# Editing a minibinder against a fimbrial chaperone

Target, a fimbrial chaperone protein from Enterobacteriaceae: MKHSIIAVSVFSSVLMSTGAYAANEDAGILEITGKVVGTTCAFIGGSTAEINLNEIGADKLDSLTVGKSYDALEASTPVPLKVKCNNDSAPTISFSTTQFDGNDITLNNGSAKGVGFAVYYGDTKTQVDPQAGVKLTPTGNGEYTLNFIARYARAEGASVIPGDVKSTLTMTVVTD

Starting minibinder, 63 residues: DDDEFEIEFEDGNFYFHLYADNDLFKLRIAIRIGNYEFTLVIRLYRRRGRWYFSPTLSIYKRN

Here is the predicted structure of the unmutated complex.
Amino acid sequence: MKHSIIAVSVFSSVLMSTGAYAANEDAGILEITGKVVGTTCAFIGGSTAEINLNEIGADKLDSLTVGKSYDALEASTPVPLKVKCNNDSAPTISFSTTQFDGNDITLNNGSAKGVGFAVYYGDTKTQVDPQAGVKLTPTGNGEYTLNFIARYARAEGASVIPGDVKSTLTMTVVTD
Amino acid sequence: DDDEFEIEFEDGNFYFHLYADNDLFKLRIAIRIGNYEFTLVIRLYRRRGRWYFSPTLSIYKRN
Repeated sequence: MKHSIIAVSVFSSVLMSTGAYAANEDAGILEITGKVVGTTCAFIGGSTAEINLNEIGADKLDSLTVGKSYDALEASTPVPLKVKCNNDSAPTISFSTTQFDGNDITLNNGSAKGVGFAVYYGDTKTQVDPQAGVKLTPTGNGEYTLNFIARYARAEGASVIPGDVKSTLTMTVVTD
Repeated sequence: DDDEFEIEFEDGNFYFHLYADNDLFKLRIAIRIGNYEFTLVIRLYRRRGRWYFSPTLSIYKRN
């Protein structure tokens, strides 16, 4: 019976080693992919930005009103997107409405349920509304630095189910 | 620099959020009755020189 006990201990150790994988290290990833229509504006450098948020407990989100963000945790674009335009008019940022729910919370492509992101432009008072878009302020030199902030938010669902939160937004730079 | 206005109020069964600037008026009211949450969103916004009105009412069953 000594071998049976040793085998169980070894098996338990192997399980603990293999079971060390947690859910992905950054629990929240928001990717913004930029597009420009025509030749009036162009991205300077990259056309994709990524915001990574720390893990949050499902219990902090589950009780929130649907559509409300968790305001104690946020992250911004570490490398903002930059756009150069050849005319005097400030462009408008348009978002695909199909990437948001009815409460303007991003759809989650990850395994979590009842959660997405509230997205803000510039500061946390100006939540992106995908129907209204974002009108940029003229800069005088045609260059625009696009900074976004993300917070976890309570999406539709009976409850929050833990898992990965991953969203992708398509941002289009549109000249008036 | 925008003239913007925001009020948010939340009590256990009631949620109210109003945001307004020169191009967007957005009012969200949510009421919880039993396990149901009723949400009214009133949205008036300007896009490409035009004004749009987009009200919605949603009902969510909560655990």

The binder's strands lay across a site made mostly of loops. The target offered a stretch from Thr65 to Lys68, a polar patch around Asn103 and Gln131 with the acids Asp104 and Asp129, and a loop around Glu156 and Ala158. All structures and binding effects here came from computational prediction, not laboratory measurement.

Each design was compared with the reference, meaning the best design so far. Residues belong to the binder unless marked as the target's.

## Around target Gln131 and Val66

Design 1 put alanine in place of Leu24 and threonine in place of Ser54. It was predicted to lose a great deal of affinity. Ser54 had hydrogen-bonded to target Gln131, while Leu24 had only grazed target Asp129 and Ala132. The variant could not be placed reliably, and these modest contacts hardly explained so large a drop.

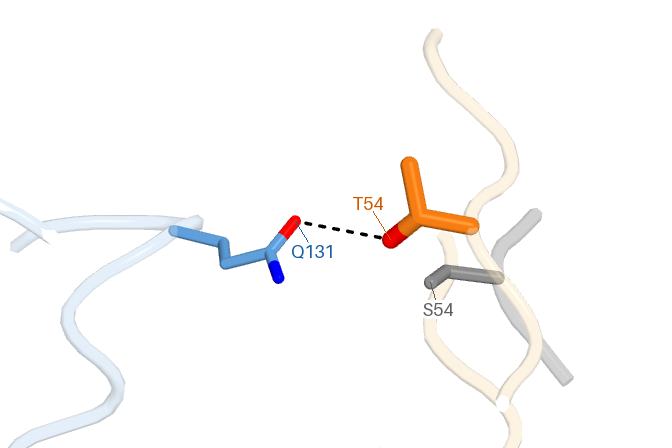
Threonine in place of Ser54 beside target Gln131, with the old side chain gray, the new one orange and the target blue. Here and below, any dashes link polar atoms that lie close in one sampled model; some don't hold up in repeat predictions, and the text doesn't count them.

Design 2 had histidine in place of Glu37 and asparagine in place of Arg62. Predicted binding went down. His37 rested against target Val66 without the glutamate's hydrogen bond to its backbone, and Asn62 lost the arginine's bonds to the backbone of target Asp62 and Leu64. The binder shifted, perhaps because those anchors were gone.

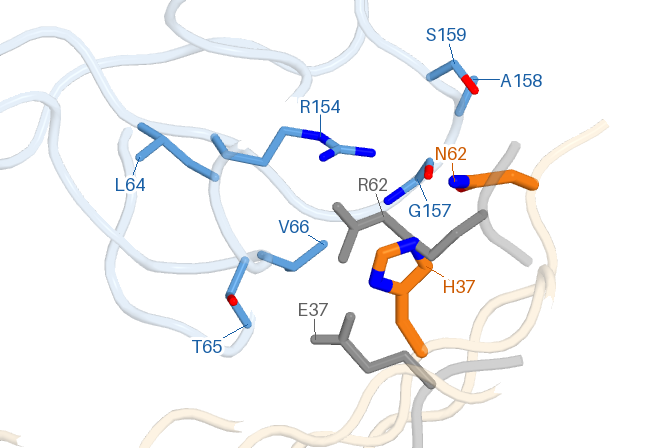
Asparagine in place of Arg62 and histidine in place of Glu37, near target Leu64, Val66 and Arg154.

Design 3 used histidine in place of both Ala30 and Glu37, and leucine in place of Arg62. Of the two, the reference was the better predicted binder. In a shifted pose, His30 met target Val66 and Leu62 met target Ala158, but His37 found no lasting partner. The new packing apparently could not replace the lost hydrogen bonds.

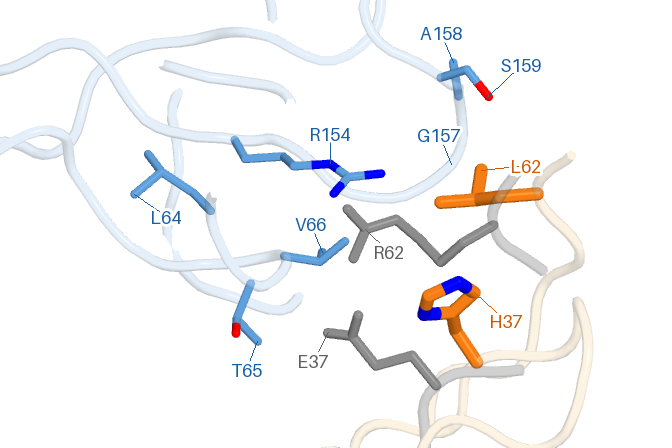
Leucine in place of Arg62 and histidine in place of Glu37, near target Leu64, Val66 and Ala158.

## Target Asn103, the acidic patch and their flanks

Design 4 carried only glutamine in place of Arg28. Its complex was expected to form far less readily. Arg28 had lain against target Asn103, hydrogen-bonding to its side chain and backbone. Glutamine is shorter and uncharged, so it probably could not do the same, although no trustworthy pose emerged to check.

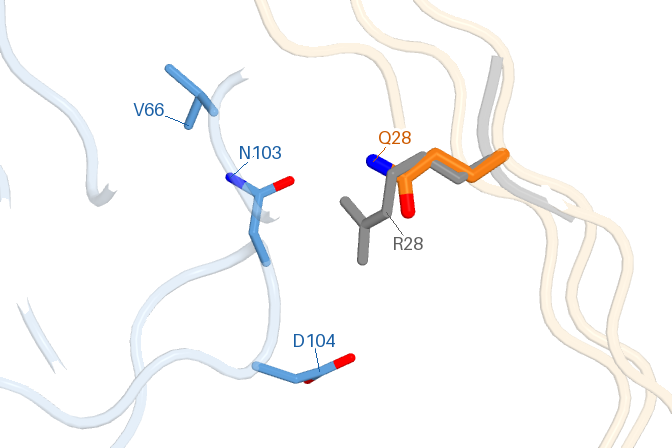
Glutamine in place of Arg28, overlaid on the earlier pose, with target Val66, Asn103 and Asp104.

Design 5 put lysine in place of Arg43. The binder was predicted to hold the target more tightly. Lys43 kept the salt bridges to target Asp104 and Asp129 and traded packing against target Gln131 for a hydrogen bond, while Leu24 settled onto target Asp129. Lysine's compact charged tip may have fitted this patch better than arginine's broad one. This became the reference.

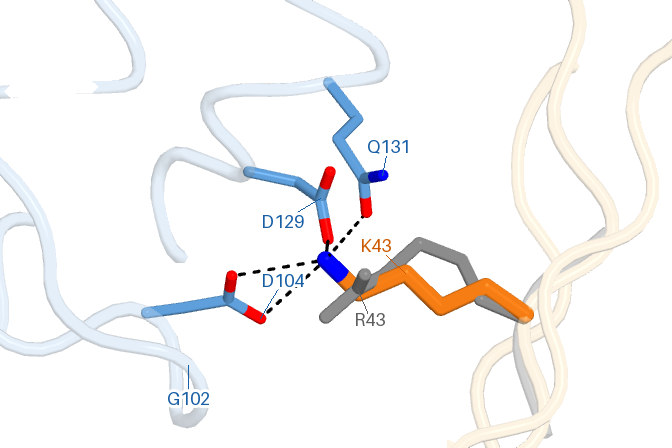
Lysine in place of Arg43, with target Asp104, Asp129 and Gln131.

Design 6 combined serine in place of Tyr15, valine in place of Glu37 and glutamine in place of Ser54. Computed affinity was far lower than the reference's. No dependable pose remained. Serine probably could not cover target Thr65 and Lys68 as the tyrosine ring had, and valine's side chain cannot hydrogen-bond to target Val66, but no edit was isolated.

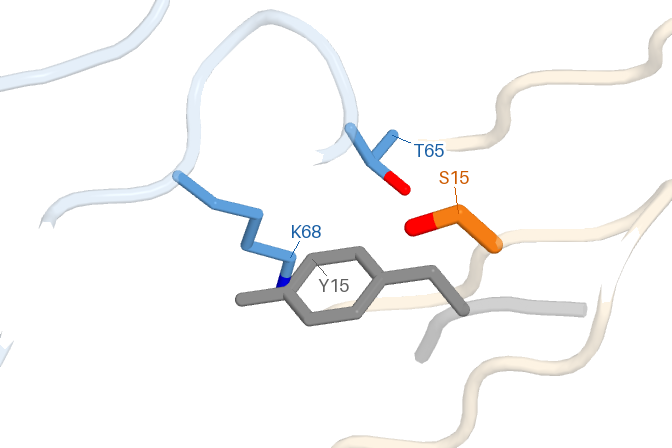
Serine in place of Tyr15, with target Thr65 and Lys68.

Design 7 had asparagine in place of Leu24, arginine in place of Ala30 and serine in place of Asn63. It was predicted to lose much of its affinity. Leu24 had leaned on target Asp129, and Asn63 had held target Ala158. Disturbing these contacts, or crowding target Thr65 with arginine, could have hurt, but the variant's placement was too uncertain to tell.

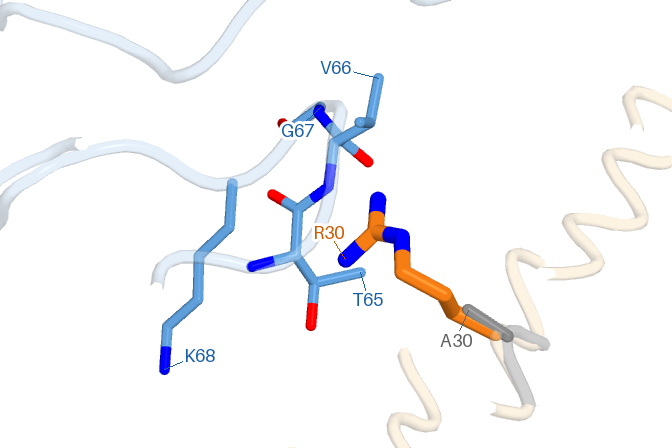
Arginine in place of Ala30, overlaid on the earlier pose, with target Thr65 through Lys68.

Design 8 put glycine in place of Ala30, arginine in place of Lys61 and glutamine in place of Asn63. Modelled binding went sharply down. None of the new residues held steady contact, and position 63 lost its backbone hydrogen bond with target Ala158. Arg28 also lost its bond to target Asn103. Glycine, a poor strand former, may have loosened the sheet.

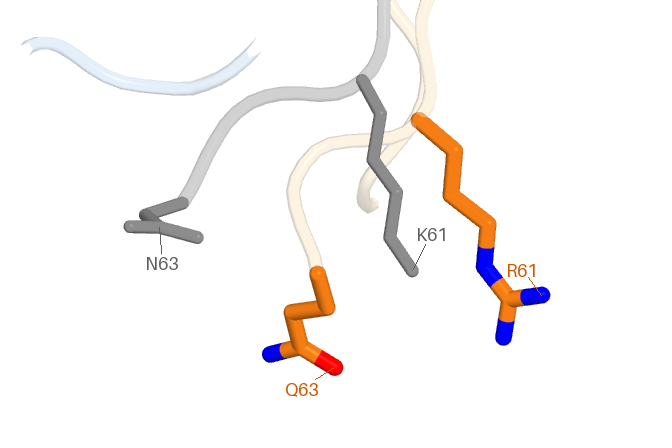
Glutamine in place of Asn63 and arginine in place of Lys61, with the old binder overlaid on the new pose and no target residue near enough to draw.

Design 9 used glutamine in place of Glu4, leucine in place of Tyr15 and aspartate in place of Lys43. Between the two, the prediction strongly favored the reference. No clear pose emerged, but repulsion was a likely contributor, since an acid replaced the positive partner of target Asp104 and Asp129. Losing the tyrosine ring may have added to the cost.

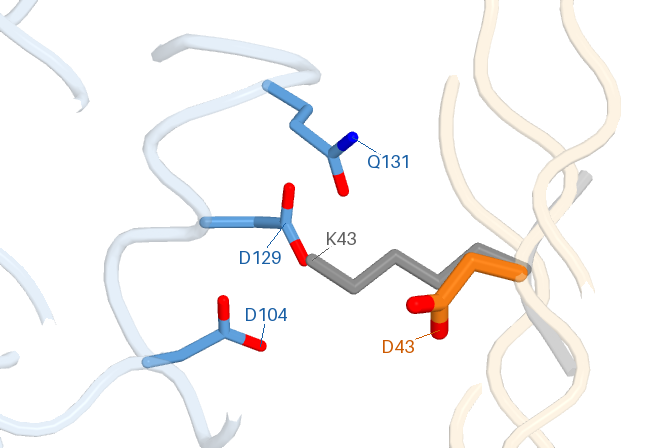
Aspartate in place of Lys43, overlaid on the earlier pose, with target Asp104, Asp129 and Gln131.

## Around target Gly102 and Gln131

Design 10 had serine in place of Asp1, arginine in place of Ser54 and histidine in place of Thr56. The complex was expected to form more readily. Ser54 had only brushed target Gln131, whereas Arg54 lay against it and hydrogen-bonded to the backbone of target Gly102. His56, at a previously idle position, touched target Gly102 and bonded to target Glu156.

Longer side chains probably bridged a gap, while position 1 stayed out of contact. The binder shifted, costing Arg28 a bond to target Asn103 and Glu37 its bond to target Val66. All three edits entered the reference.

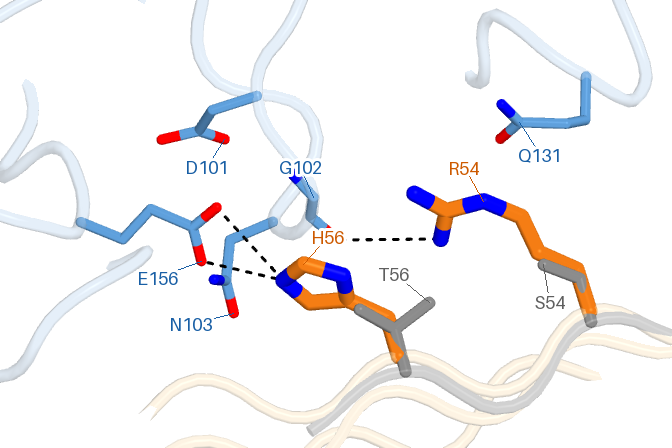
Arginine in place of Ser54 and histidine in place of Thr56, with the old binder overlaid on the new pose, near target Gly102, Gln131 and Glu156.

Design 11 put alanine in place of Lys26 and proline in place of Tyr45. The binder was predicted to bind far more loosely. Lys26 had formed a salt bridge with target Asp104, and Tyr45 had covered target Gln131 and Ala132. Without a credible pose, I could only suspect those losses, along with proline's tendency to disrupt strands.

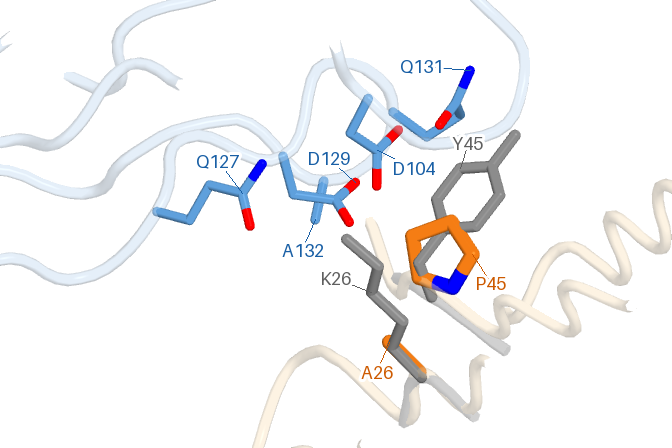
Proline in place of Tyr45 and alanine in place of Lys26, overlaid on the earlier pose, with target Asp104, Gln131 and Ala132.

Design 12 combined lysine in place of Arg47, threonine in place of Arg54 and glycine in place of Ser58. Its computed affinity was lower than the reference's. Position 47 remained marginal, while Thr54 and Gly58 made no lasting contact. Losing the arginine's reach to target Gly102 plausibly mattered, even though a shift restored Glu37's bond to target Val66.

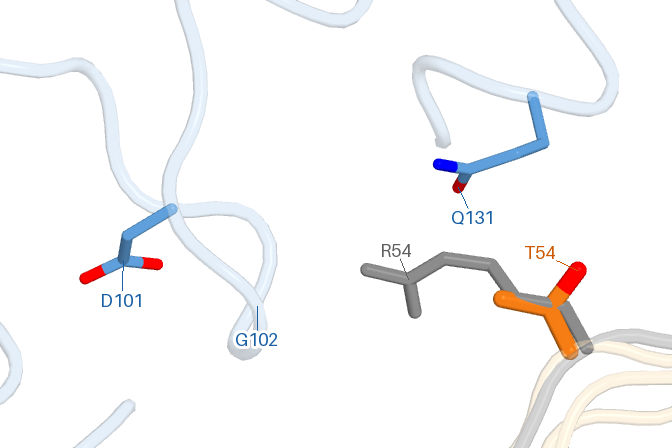
Threonine in place of Arg54, with target Asp101, Gly102 and Gln131.

## The target's Thr65 and Glu156 loops

Design 13 carried only valine in place of Ala30. It was predicted to keep about the same affinity. Valine packed against target Thr65, which alanine had merely skimmed, but Glu37 and Thr39 stopped packing against target Val66. Gains and losses seemed to cancel, and the reference kept alanine.

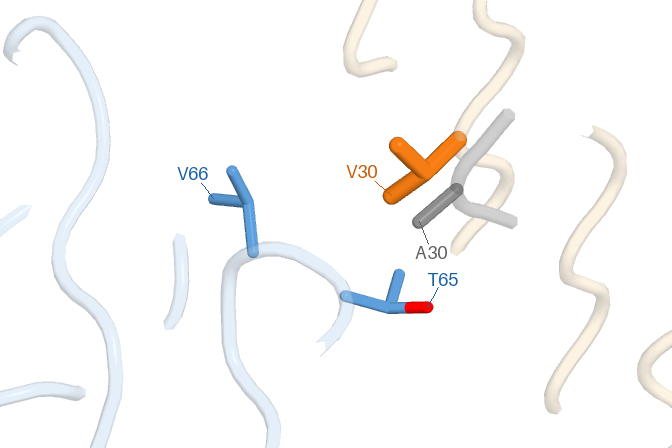
Valine in place of Ala30, with target Thr65 and Val66.

Design 14 had phenylalanine in place of Lys26, isoleucine in place of Leu57 and aspartate in place of Tyr60. Predicted binding fell steeply. Phenylalanine could not keep the salt bridge to target Asp104. Aspartate removed a ring resting on target Gly157 and Ala158 and may have repelled target Glu156, though the pose was unresolved.

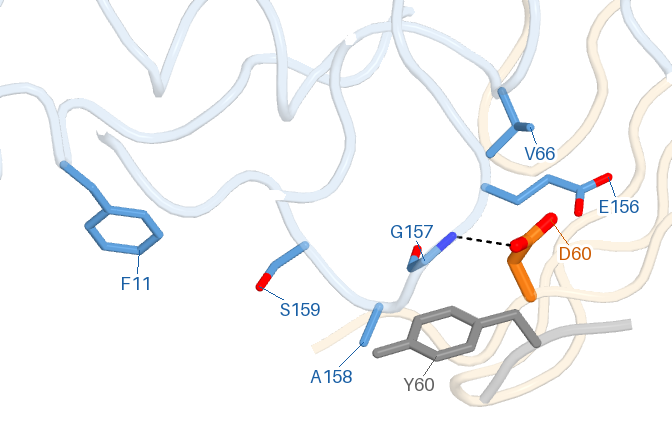
Aspartate in place of Tyr60, with target Val66 and Glu156 through Ser159.

Design 15 put asparagine in place of Tyr60 and histidine in place of Lys61. Of the two, the variant was the better predicted binder. Asn60 nestled against target Val66 and Glu156 and hydrogen-bonded to the backbone of target Gly157. Where Lys61 had lacked steady contact, His61 paired backbone to backbone with target Gly157 and Ser159, with further bonds to target Arg154 and Ser159.

The smaller residue at 60 may have let the strand approach this loop, though neither edit was tried alone. Both joined the reference.

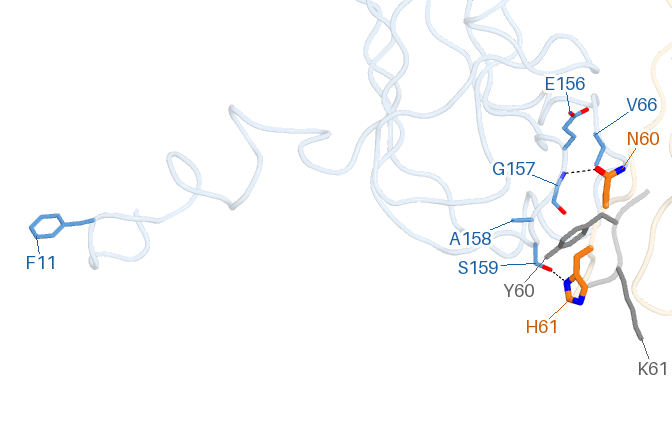
Asparagine in place of Tyr60 and histidine in place of Lys61, with target Val66 and Glu156 through Ser159.

Design 16 used aspartate in place of Glu8 and glutamine in place of both Glu10 and Asn63. The complex was expected to form about as readily. Asp8 kept a salt bridge to target Lys68, while Gln10 gave up its own but still bonded to target Thr65. Gln63 touched target Ser159 instead of hydrogen-bonding to it. These edits were not kept.

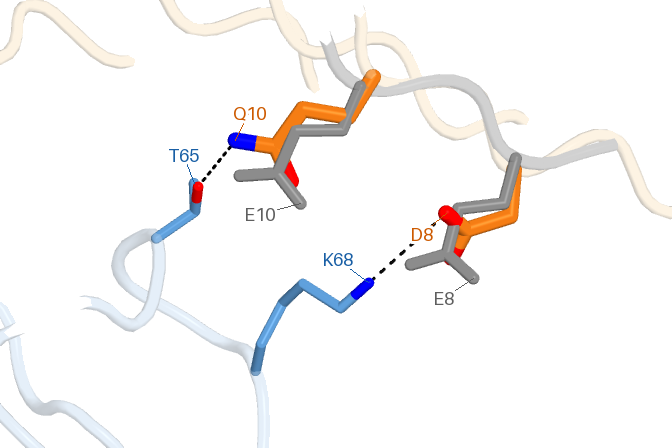
Glutamine in place of Glu10 and aspartate in place of Glu8, with target Thr65 and Lys68.

Design 17 had lysine in place of Arg32, threonine in place of Arg54 and tyrosine in place of Asn60. The binder was predicted to bind more loosely. Position 32 moved its hydrogen bond from target Thr65 to the backbone of target Ser63, and Thr54 lost hold of target Gly102 and Gln131. Tyr60 resumed its earlier contacts, dropping the bond to target Gly157. Any of these could have contributed.

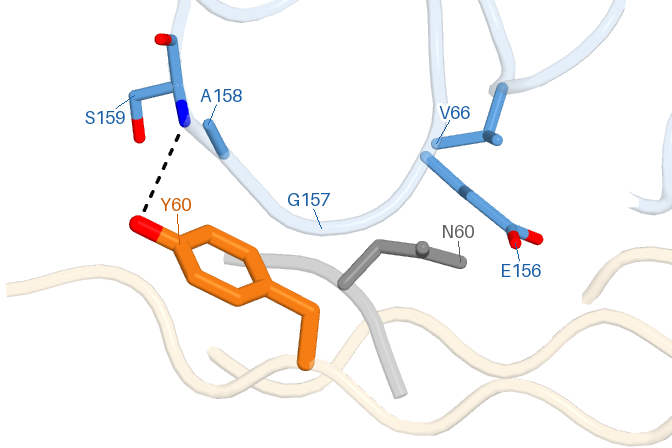
Tyrosine in place of Asn60, with target Val66 and Glu156 through Ser159.

## The whole interface

Design 15 was the best overall, with a confidently modelled interface and far better predicted binding than the start. It carried Ser1, Lys43, Arg54, His56, Asn60 and His61.

Final sequence: SDDEFEIEFEDGNFYFHLYADNDLFKLRIAIRIGNYEFTLVIKLYRRRGRWYFRPHLSINHRN

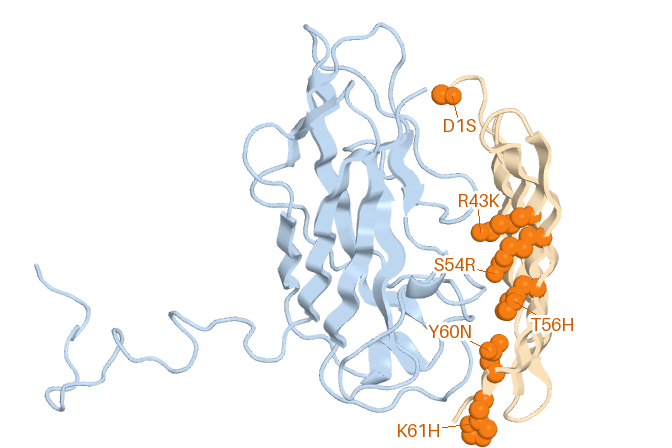
The final complex, with the target pale blue, the binder pale orange and side chains that differ from the start as orange spheres.

The predictions favored positive charge facing target Asp104 and Asp129, through Lys26 and Lys43, the latter being the only gain traced to a single edit. They preferred arginine to glutamine at 28. In combination, they favored Arg54 and His56 reaching toward target Gly102, and Asn60 and His61 hydrogen-bonding along the target's Glu156 loop. Aromatic Tyr15 and Tyr45 and hydrophobic Leu24 supplied packing, while polar Glu37 and Arg62 held the target's backbone.

Conservative edits at 8, 10 and 63 together, or valine at 30, made little predicted difference. Judging from combined edits, the predictions argued against acids at 43 or 60, an uncharged residue at 26, threonine at 54, and proline or glycine in the contacting strands.